Designing a nanobody against an Actinoplanes carrier domain protein

The target is a carrier domain-containing protein from Actinoplanes utahensis, possibly a single domain of a larger protein. The site is mostly helical, with neighbouring loops, and mixes acidic side chains with hydrophobic ones.

Target sequence: MGMGEAQPTEEAVLAMWAGILPHSPGPGVDFFDAGGQSLHLVQFLQQVYQRYRVDLEVTELFAEEFTARRAAAVIARAMEADAEVDDLADRLADLPEEEVMALLSDQTVEG

The binder is a 115-residue nanobody, and it starts as: QVQLVESGGGLVQAGGSLRLSCAASGFTLGKSLTAWYRQAPGKEREWVAAIRGGDGSTKYADSVKGRFTISRDNAKNTVYLQMNSLKPEDTAVYYCYVFRRGHYWGQGTQVTVSA

Co-folded model of the target and the binder:
């Protein structure tokens, strides 16, 4: 992948919403206040996956105002989490077994 | 809340097979690094196999290559470890481990391989 591929910005999300919603929302307007419904949400998530290759957690999107700026931040965090997974997967291939166990045992979160 | 539940362990004769399952709730395995580890009595926990989120690429410890297969069912949010040609030295508690925005361990499932 090349550097400078599509980045999740407020402007990019607004452009997606303009193609999905019946009227283009202004900056700072919540998706649902702009007339978004469940069908539009599905279309948005589909476009996010196609463009950024991430699946968003809907609960995270709805945790606060669902504005274009906030949606861009949620997309960016999902991309960062995927990158962290890829980095660890690559490092496991190159690390001695003892060091792998130490890295993976530093923190334990039980459910 | 994140939960990992291992199942499929048990007692099996050498040469036999078992399939372990790791079912996740509270997050998506398809975007996570999922691995199986095992711990035999008196030994350190050791890595067995891993499957990467996204493309599903896999990696195995040398001691299990050709005998064990890790796989993922995204619809069930479950990762499996198919263990074939089991040996007494495979006897251990097997743990599911998941990494995405944190480290998560299951409680483990016992696998016992009798001679």

Residues are numbered sequentially along each chain, not by an antibody scheme. All structures and outcomes here are computed predictions, not measurements. Each design makes one or more swaps in the template, the best binder so far, and is compared with it.

1. Does R100E help, hurt or make no difference? It hurts predicted binding badly. In CDR3, the binder's Arg100 lies against target Ala81 and Val85 and forms a salt bridge with Asp82. With glutamate, no reliable complex emerges, plausibly because an acid now faces an acid. The template stays.

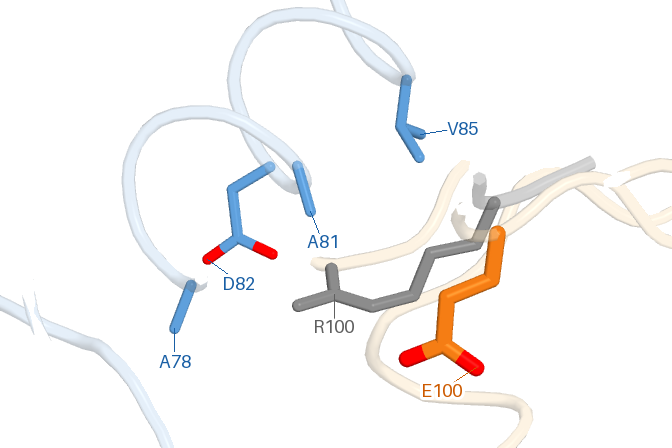
R100E near target Ala81, Asp82 and Val85, with the old side chain gray, the new one orange and target residues blue. Dashes in these pictures mark polar contacts in a single prediction; the text counts only contacts that most of the models share.

2. Is L33V+R101I tolerated without loss of affinity? No, predicted affinity falls. The binder's Leu33, in CDR1, rests on target Leu88, Ala89 and Leu92, while its Arg101, in CDR3, pairs with target Glu60 and touches Ala81. Valine has less reach and isoleucine has no charge, so either could be responsible. The binding position becomes uncertain, and both swaps are dropped.

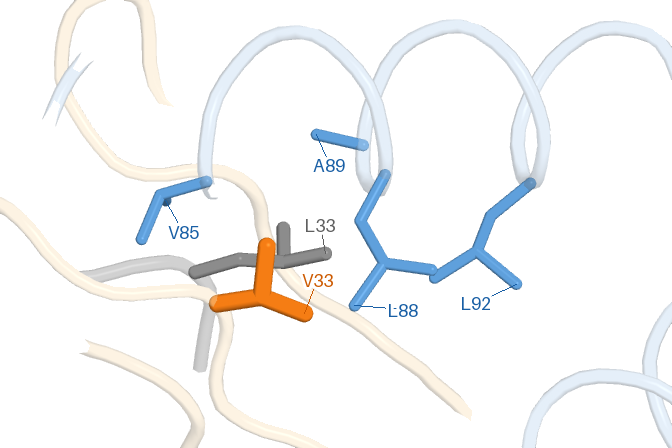
L33V beside target Leu88, Ala89 and Leu92.

3. True or false: K31Y+R100M changes binding very little? False; predicted binding deteriorates. The binder's Lys31, in CDR1, hydrogen-bonds to the backbone of target Arg53, and its Arg100 pairs with target Asp82. Removing both positive charges probably suits this acidic surface poorly, but the design docks too uncertainly to divide the blame. Neither swap is kept.

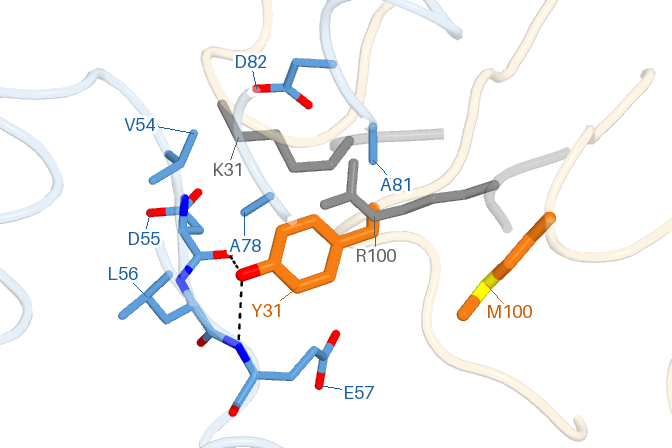
K31Y+R100M with target Val54, Asp55, Ala81 and Asp82.

4. How would you rate F99V+R101Y? It is predicted to hurt a great deal. The binder's Phe99, in CDR3, covers target Glu84, Val85 and Leu88, a surface that valine is probably too small to span. Tyrosine at 101 cannot make the salt bridge to target Glu60. No dependable arrangement appears, the two effects cannot be separated, and the template stands.

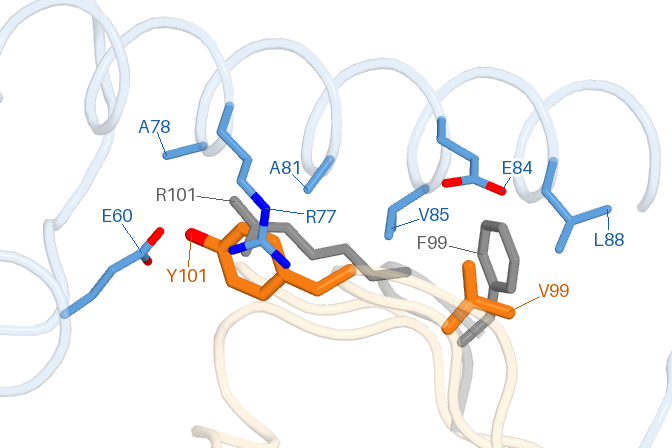
F99V+R101Y with target Glu60, Glu84, Val85 and Leu88.

5. Can the binder take K59Y without losing affinity? Yes, with predicted affinity about unchanged. Its Lys59, in CDR2, only grazes target Ala93. Tyrosine settles against target Leu92 and Ala93 and hydrogen-bonds to the Ala89 backbone, while the binder's Trp47 gains contact with target Val100 and Met101. However, the binder's Asp62 comes close to target Glu97, and that repulsion may offset the gains. The swap is not adopted.

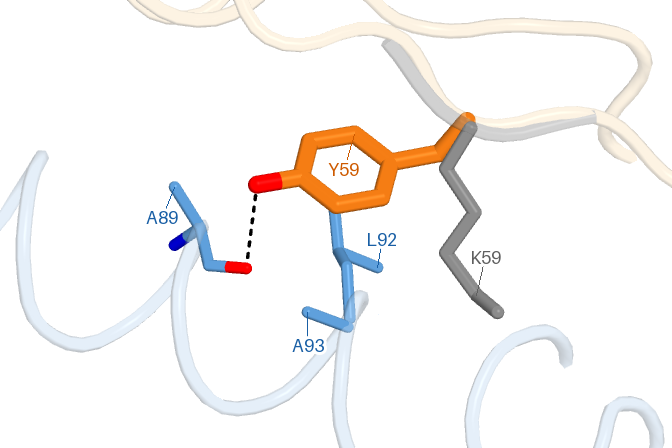
K59Y with target Ala89, Leu92 and Ala93, the old binder laid onto the new pose.

6. Is it true that R100I leaves binding much as it is? No, predicted binding weakens. Isoleucine might suit target Ala81 and Val85, but it is short, branched and unable to replace arginine's salt bridge to target Asp82. The complex cannot be placed with confidence, and the binder keeps Arg100.

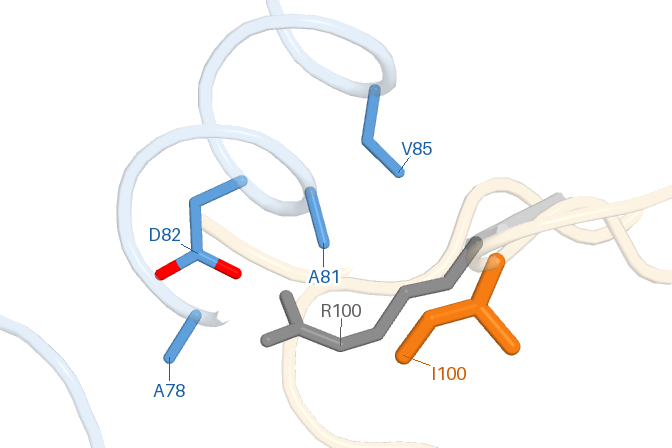
R100I near target Ala81, Asp82 and Val85.

7. Is K31R+H103A helpful, harmful or neutral? Helpful, by prediction. The binder's Arg31 keeps lysine's hydrogen bond to the target Arg53 backbone and adds salt bridges to Asp55 and Asp82, as its broad charged tip allows. In CDR3, His103 hardly reaches the target, whereas alanine sits against target Gln107. The binder also gains a backbone hydrogen bond from Thr28 to target Glu57 and Trp47 packing on target Glu97 and Val100, although its Leu33 leaves target Ala89. Neither swap can claim the gain alone, and both enter the template.

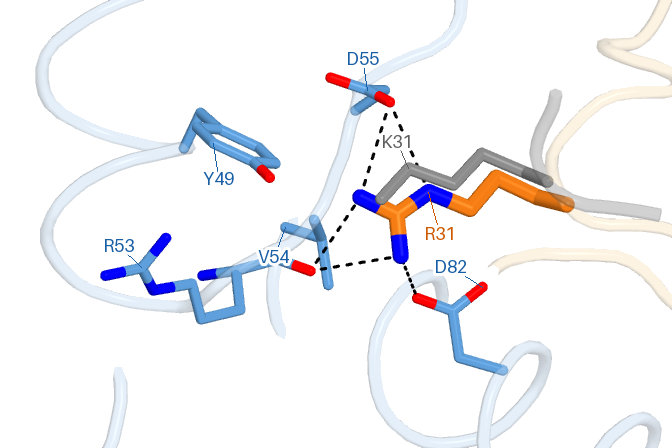
K31R among target Arg53, Asp55 and Asp82.

8. Does affinity survive A103S? Yes, it is predicted to stay about level. Serine keeps alanine's contact with target Gln107 and adds a hydrogen bond to its backbone. Meanwhile, the binder's Lys59 and Arg100 lose hydrogen bonds to the backbones of target Leu95 and Ala78, respectively. Either small side chain seems to fit, and the template retains alanine.

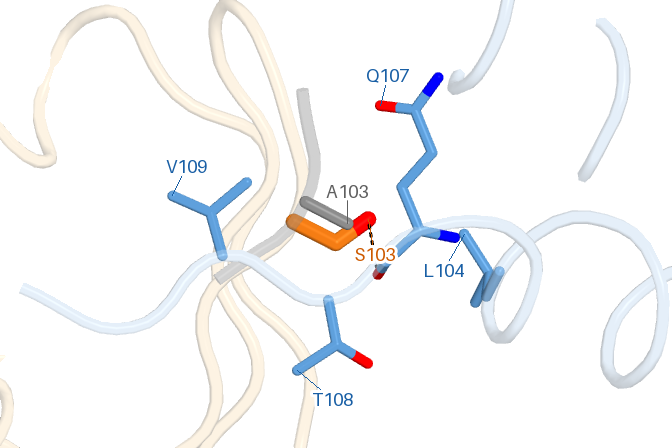
A103S beside target Leu104 and Gln107.

9. True or false: R100Y makes little difference? False; modelled binding declines. Tyrosine still touches target Ala81, but gives up the Asp82 salt bridge, the Val85 packing and the hydrogen bond to the Ala78 backbone. A neutral ring appears to be a poor substitute for a flexible, charged chain, so arginine stays.

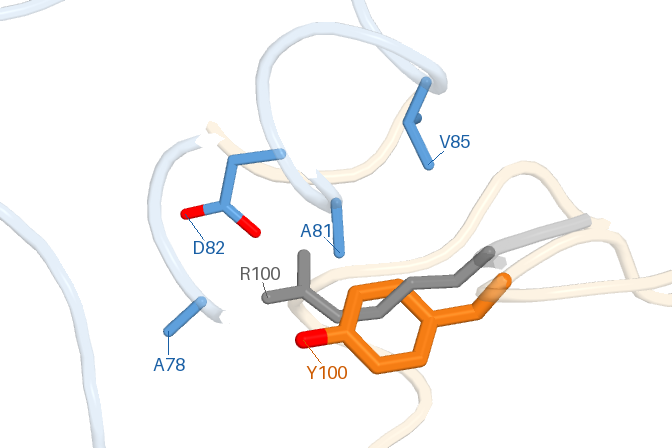
R100Y with target Ala78, Ala81, Asp82 and Val85.

10. Does R100F help, hurt or do neither? It hurts predicted binding severely. Phenylalanine offers neither a charge for target Asp82 nor a hydrogen-bond donor for the Ala78 backbone, which may explain why no convincing complex forms. The template is unchanged.

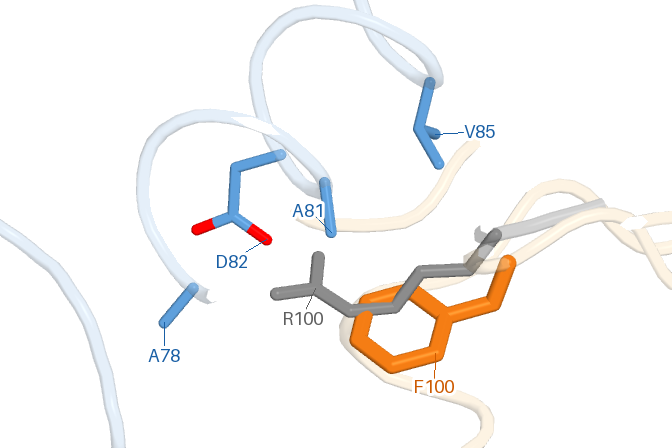
R100F near target Ala78, Ala81, Asp82 and Val85.

11. Is R31K+R101Y tolerated? No, some predicted affinity is lost. The binder's Lys31 merely touches target Asp55, without arginine's bonds to Asp55, Asp82 and the Arg53 backbone. Its Tyr101 preserves packing on target Arg77 and Ala81 but loses the Glu60 salt bridge and a hydrogen bond to the Arg77 backbone. The binder's Arg100 also lets go of the target Ala78 backbone. Either swap could contribute, and both are discarded.

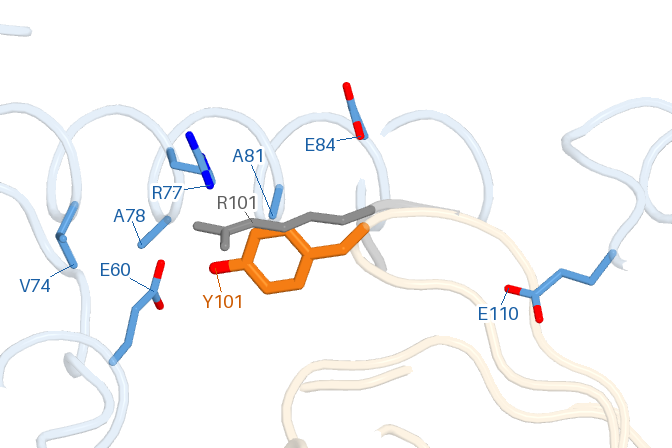
R101Y with target Glu60, Arg77 and Ala81.

12. Would you agree that F27Q+S32I changes binding very little? It is predicted to weaken binding sharply, leaving no trustworthy pose. The binder's Phe27 and Ser32 only brush target Glu57 and Val85, respectively, so lost contacts do not explain this. These residues may instead help shape CDR1, and the template keeps both.

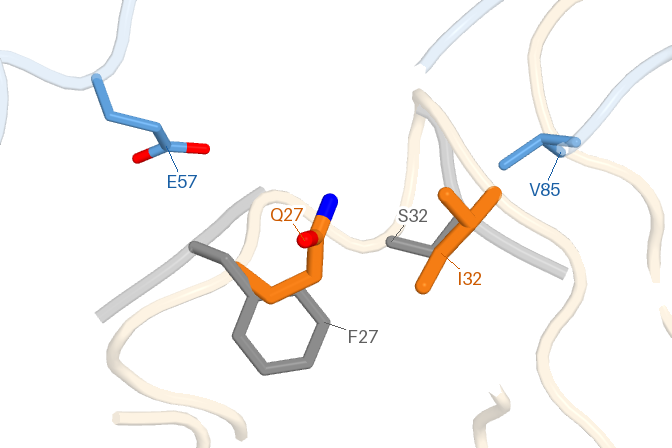
F27Q+S32I near target Glu57 and Val85, the variant laid onto the earlier design's pose.

13. How does T28S+R101Y rate? About neutral in the prediction. In CDR1, the binder's Thr28 hydrogen-bonds to target Glu57, which serine scarcely touches. Tyr101 again loses the target Glu60 salt bridge, but it keeps packing on Arg77 and Ala81 and no longer puts a positive charge beside Arg77. The binder's Ala103 gains a backbone hydrogen bond with target Glu110, while its Arg100 loses one to target Ala78. Since tyrosine is acceptable here, suspicion in designs 4 and 11 shifts toward F99V and R31K. The template stays.

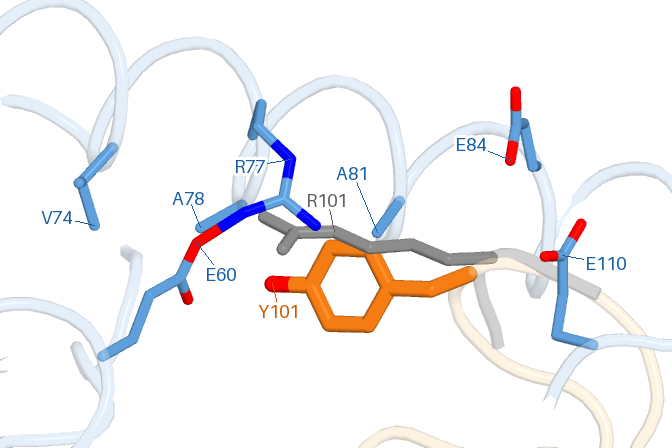
R101Y alongside target Glu60, Arg77 and Ala81.

14. Can L33P+A103S be made without losing affinity? No, the predicted loss is large, and the docking becomes unreliable. A103S alone is neutral on this template, which points to the proline. It probably cannot reproduce leucine's packing on target Leu88 and Leu92, and it may distort the binder's backbone. Neither swap goes forward.

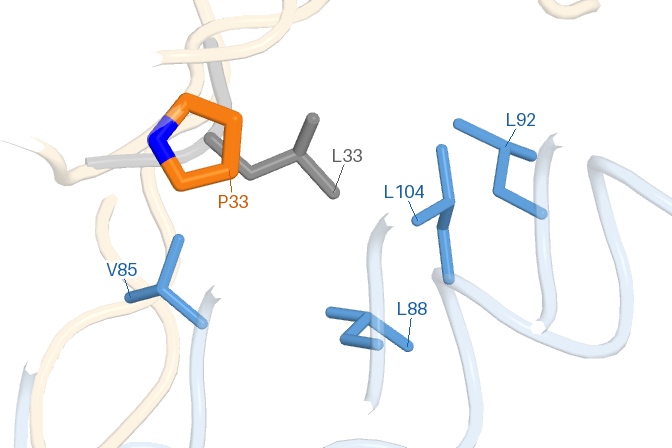
L33P near target Leu88 and Leu92, the variant laid onto the earlier design's pose.

15. True or false: L33N+K59R has little effect? False; computed binding drops steeply, with no well-defined complex. Asparagine brings a polar group to the hydrophobic patch at target Leu88 and Leu92. Arginine preserves the charge of the binder's Lys59, but perhaps not its fit against target Leu92, Val100 and the Leu95 backbone. Position 33 is the likelier cause, though it is not isolated. Both swaps are set aside.

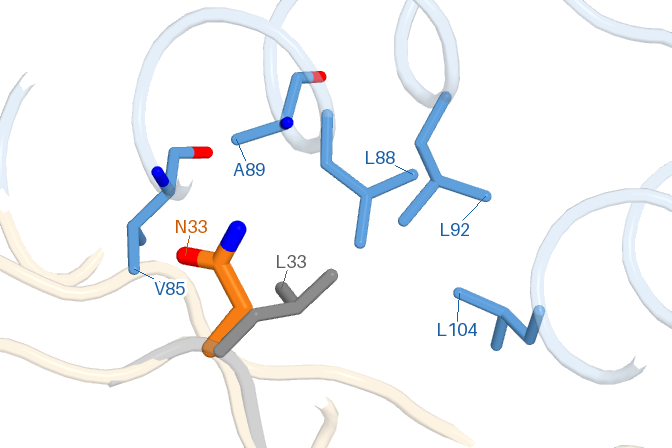
L33N near target Leu88 and Leu92, the variant laid onto the earlier design's pose.

16. Does A50W+G54S help, hurt or leave things level? It helps predicted binding. Neither original CDR2 residue makes a lasting contact. The binder's Trp50 now spreads over target Ala89, Leu92 and Ala93, while its Ser54 just skims target Asp86. The binder's Leu33 trades target Leu88 for Ala89, its Lys59 bonds to the target Ala93 backbone, and its Thr28 loses the backbone bond to target Glu57. Burying hydrophobic surface under the ring is a plausible explanation, but the swaps are not tested separately. Both join the template.

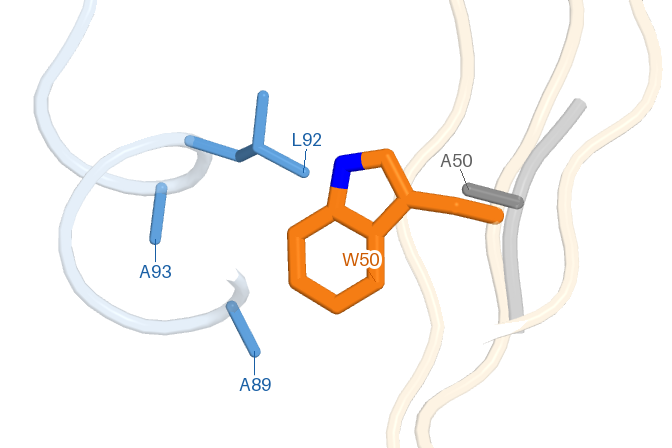
A50W against target Ala89, Leu92 and Ala93.

17. Is R100M tolerated without loss of affinity? No, predicted affinity falls a long way. Methionine retains the packing on target Ala81 and Val85 but loses the Asp82 salt bridge. Elsewhere, the binder's Arg31 loses its bridge to target Asp55, and its Leu33 slides from target Leu92 to Leu88. With local packing preserved, the missing charge is the likely cause, as it is for the other replacements here. Arginine remains.

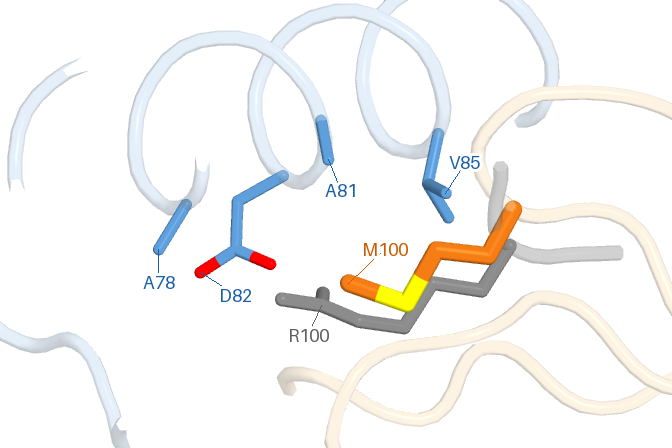
R100M with target Ala81, Asp82 and Val85.

18. True or false: R31G+R100Q changes binding very little? False; predicted binding deteriorates greatly. Glycine gives up the binder's hold on target Arg53, Val54, Asp55 and Asp82. Glutamine keeps the packing on target Ala81 and Val85 but offers Asp82 only a neutral hydrogen bond. The binder's Leu33 and Trp50 also lose part of their packing, and its Glu46 approaches target Glu97, a like charge. Losing both salt bridges to target Asp82 probably matters, and neither swap is kept.

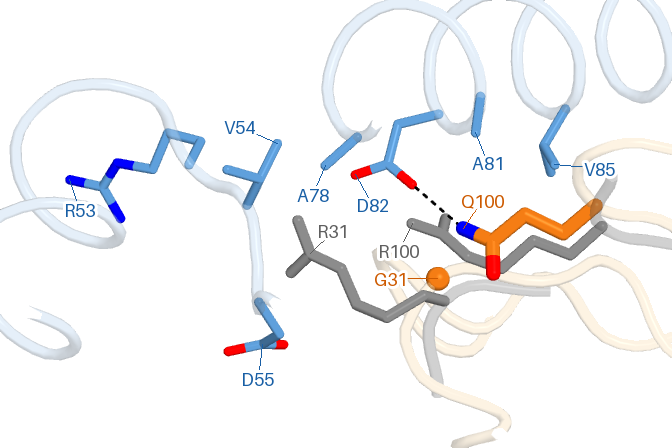
R31G+R100Q with target Arg53, Asp55, Asp82 and Val85.

19. Is R52K helpful, harmful or neutral? It is predicted to help. In CDR2, the binder's Arg52 forms salt bridges with target Asp86 and Asp90 and touches Ala89. Lysine keeps only the Asp86 bridge, while the binder's Trp47 gains packing on target Met101. These contacts do not clearly explain the improvement. The swap enters the template.

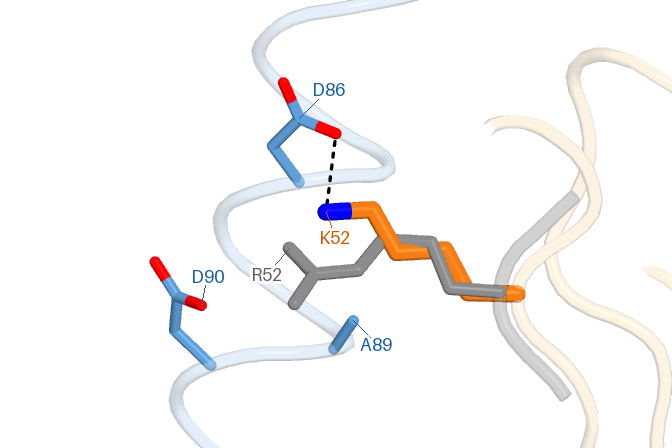
R52K near target Asp86, Ala89 and Asp90.

The best design overall carries K31R+A50W+R52K+G54S+H103A. It is predicted to bind far better than the starting nanobody, and its interface is modelled with confidence.

Final sequence: QVQLVESGGGLVQAGGSLRLSCAASGFTLGRSLTAWYRQAPGKEREWVAWIKGSDGSTKYADSVKGRFTISRDNAKNTVYLQMNSLKPEDTAVYYCYVFRRGAYWGQGTQVTVSA

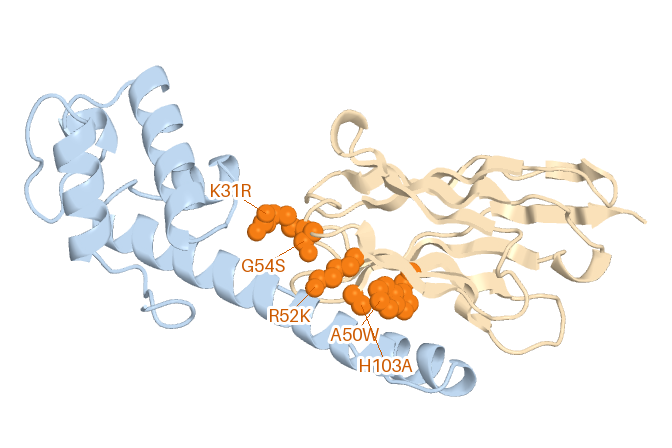
The whole final complex, with the target pale blue, the binder pale orange and side chains that differ from the start as orange spheres.

So what does this target want? The predictions favor positive charges facing its acidic residues. The evidence is strongest for the binder's Arg100, which pairs with target Asp82 while lying across Ala81 and Val85. They also favor Arg31 for target Asp55 and Asp82, and Lys52 for target Asp86. The binder's Arg101 pairs with target Glu60 but appears more negotiable.

Alongside these charges, the predictions favor substantial hydrophobic side chains: the binder's Leu33 and Trp50 over target Ala89, Leu92 and Ala93, and its Phe99 over target Val85 and Leu88, although these preferences come from paired swaps. The binder's Tyr37, Arg45, Trp47 and Tyr97, never varied, cover the target helix from Glu97 to Ser105. A small residue, alanine or serine, suits binder position 103.

The predictions argue against acidic, aromatic or aliphatic replacements for the binder's Arg100, and against proline at its position 33. More tentatively, they discourage shorter or polar residues at 33, shrinking Phe99, replacing Arg31, and changing Phe27 and Ser32 together, however little those two touch the target.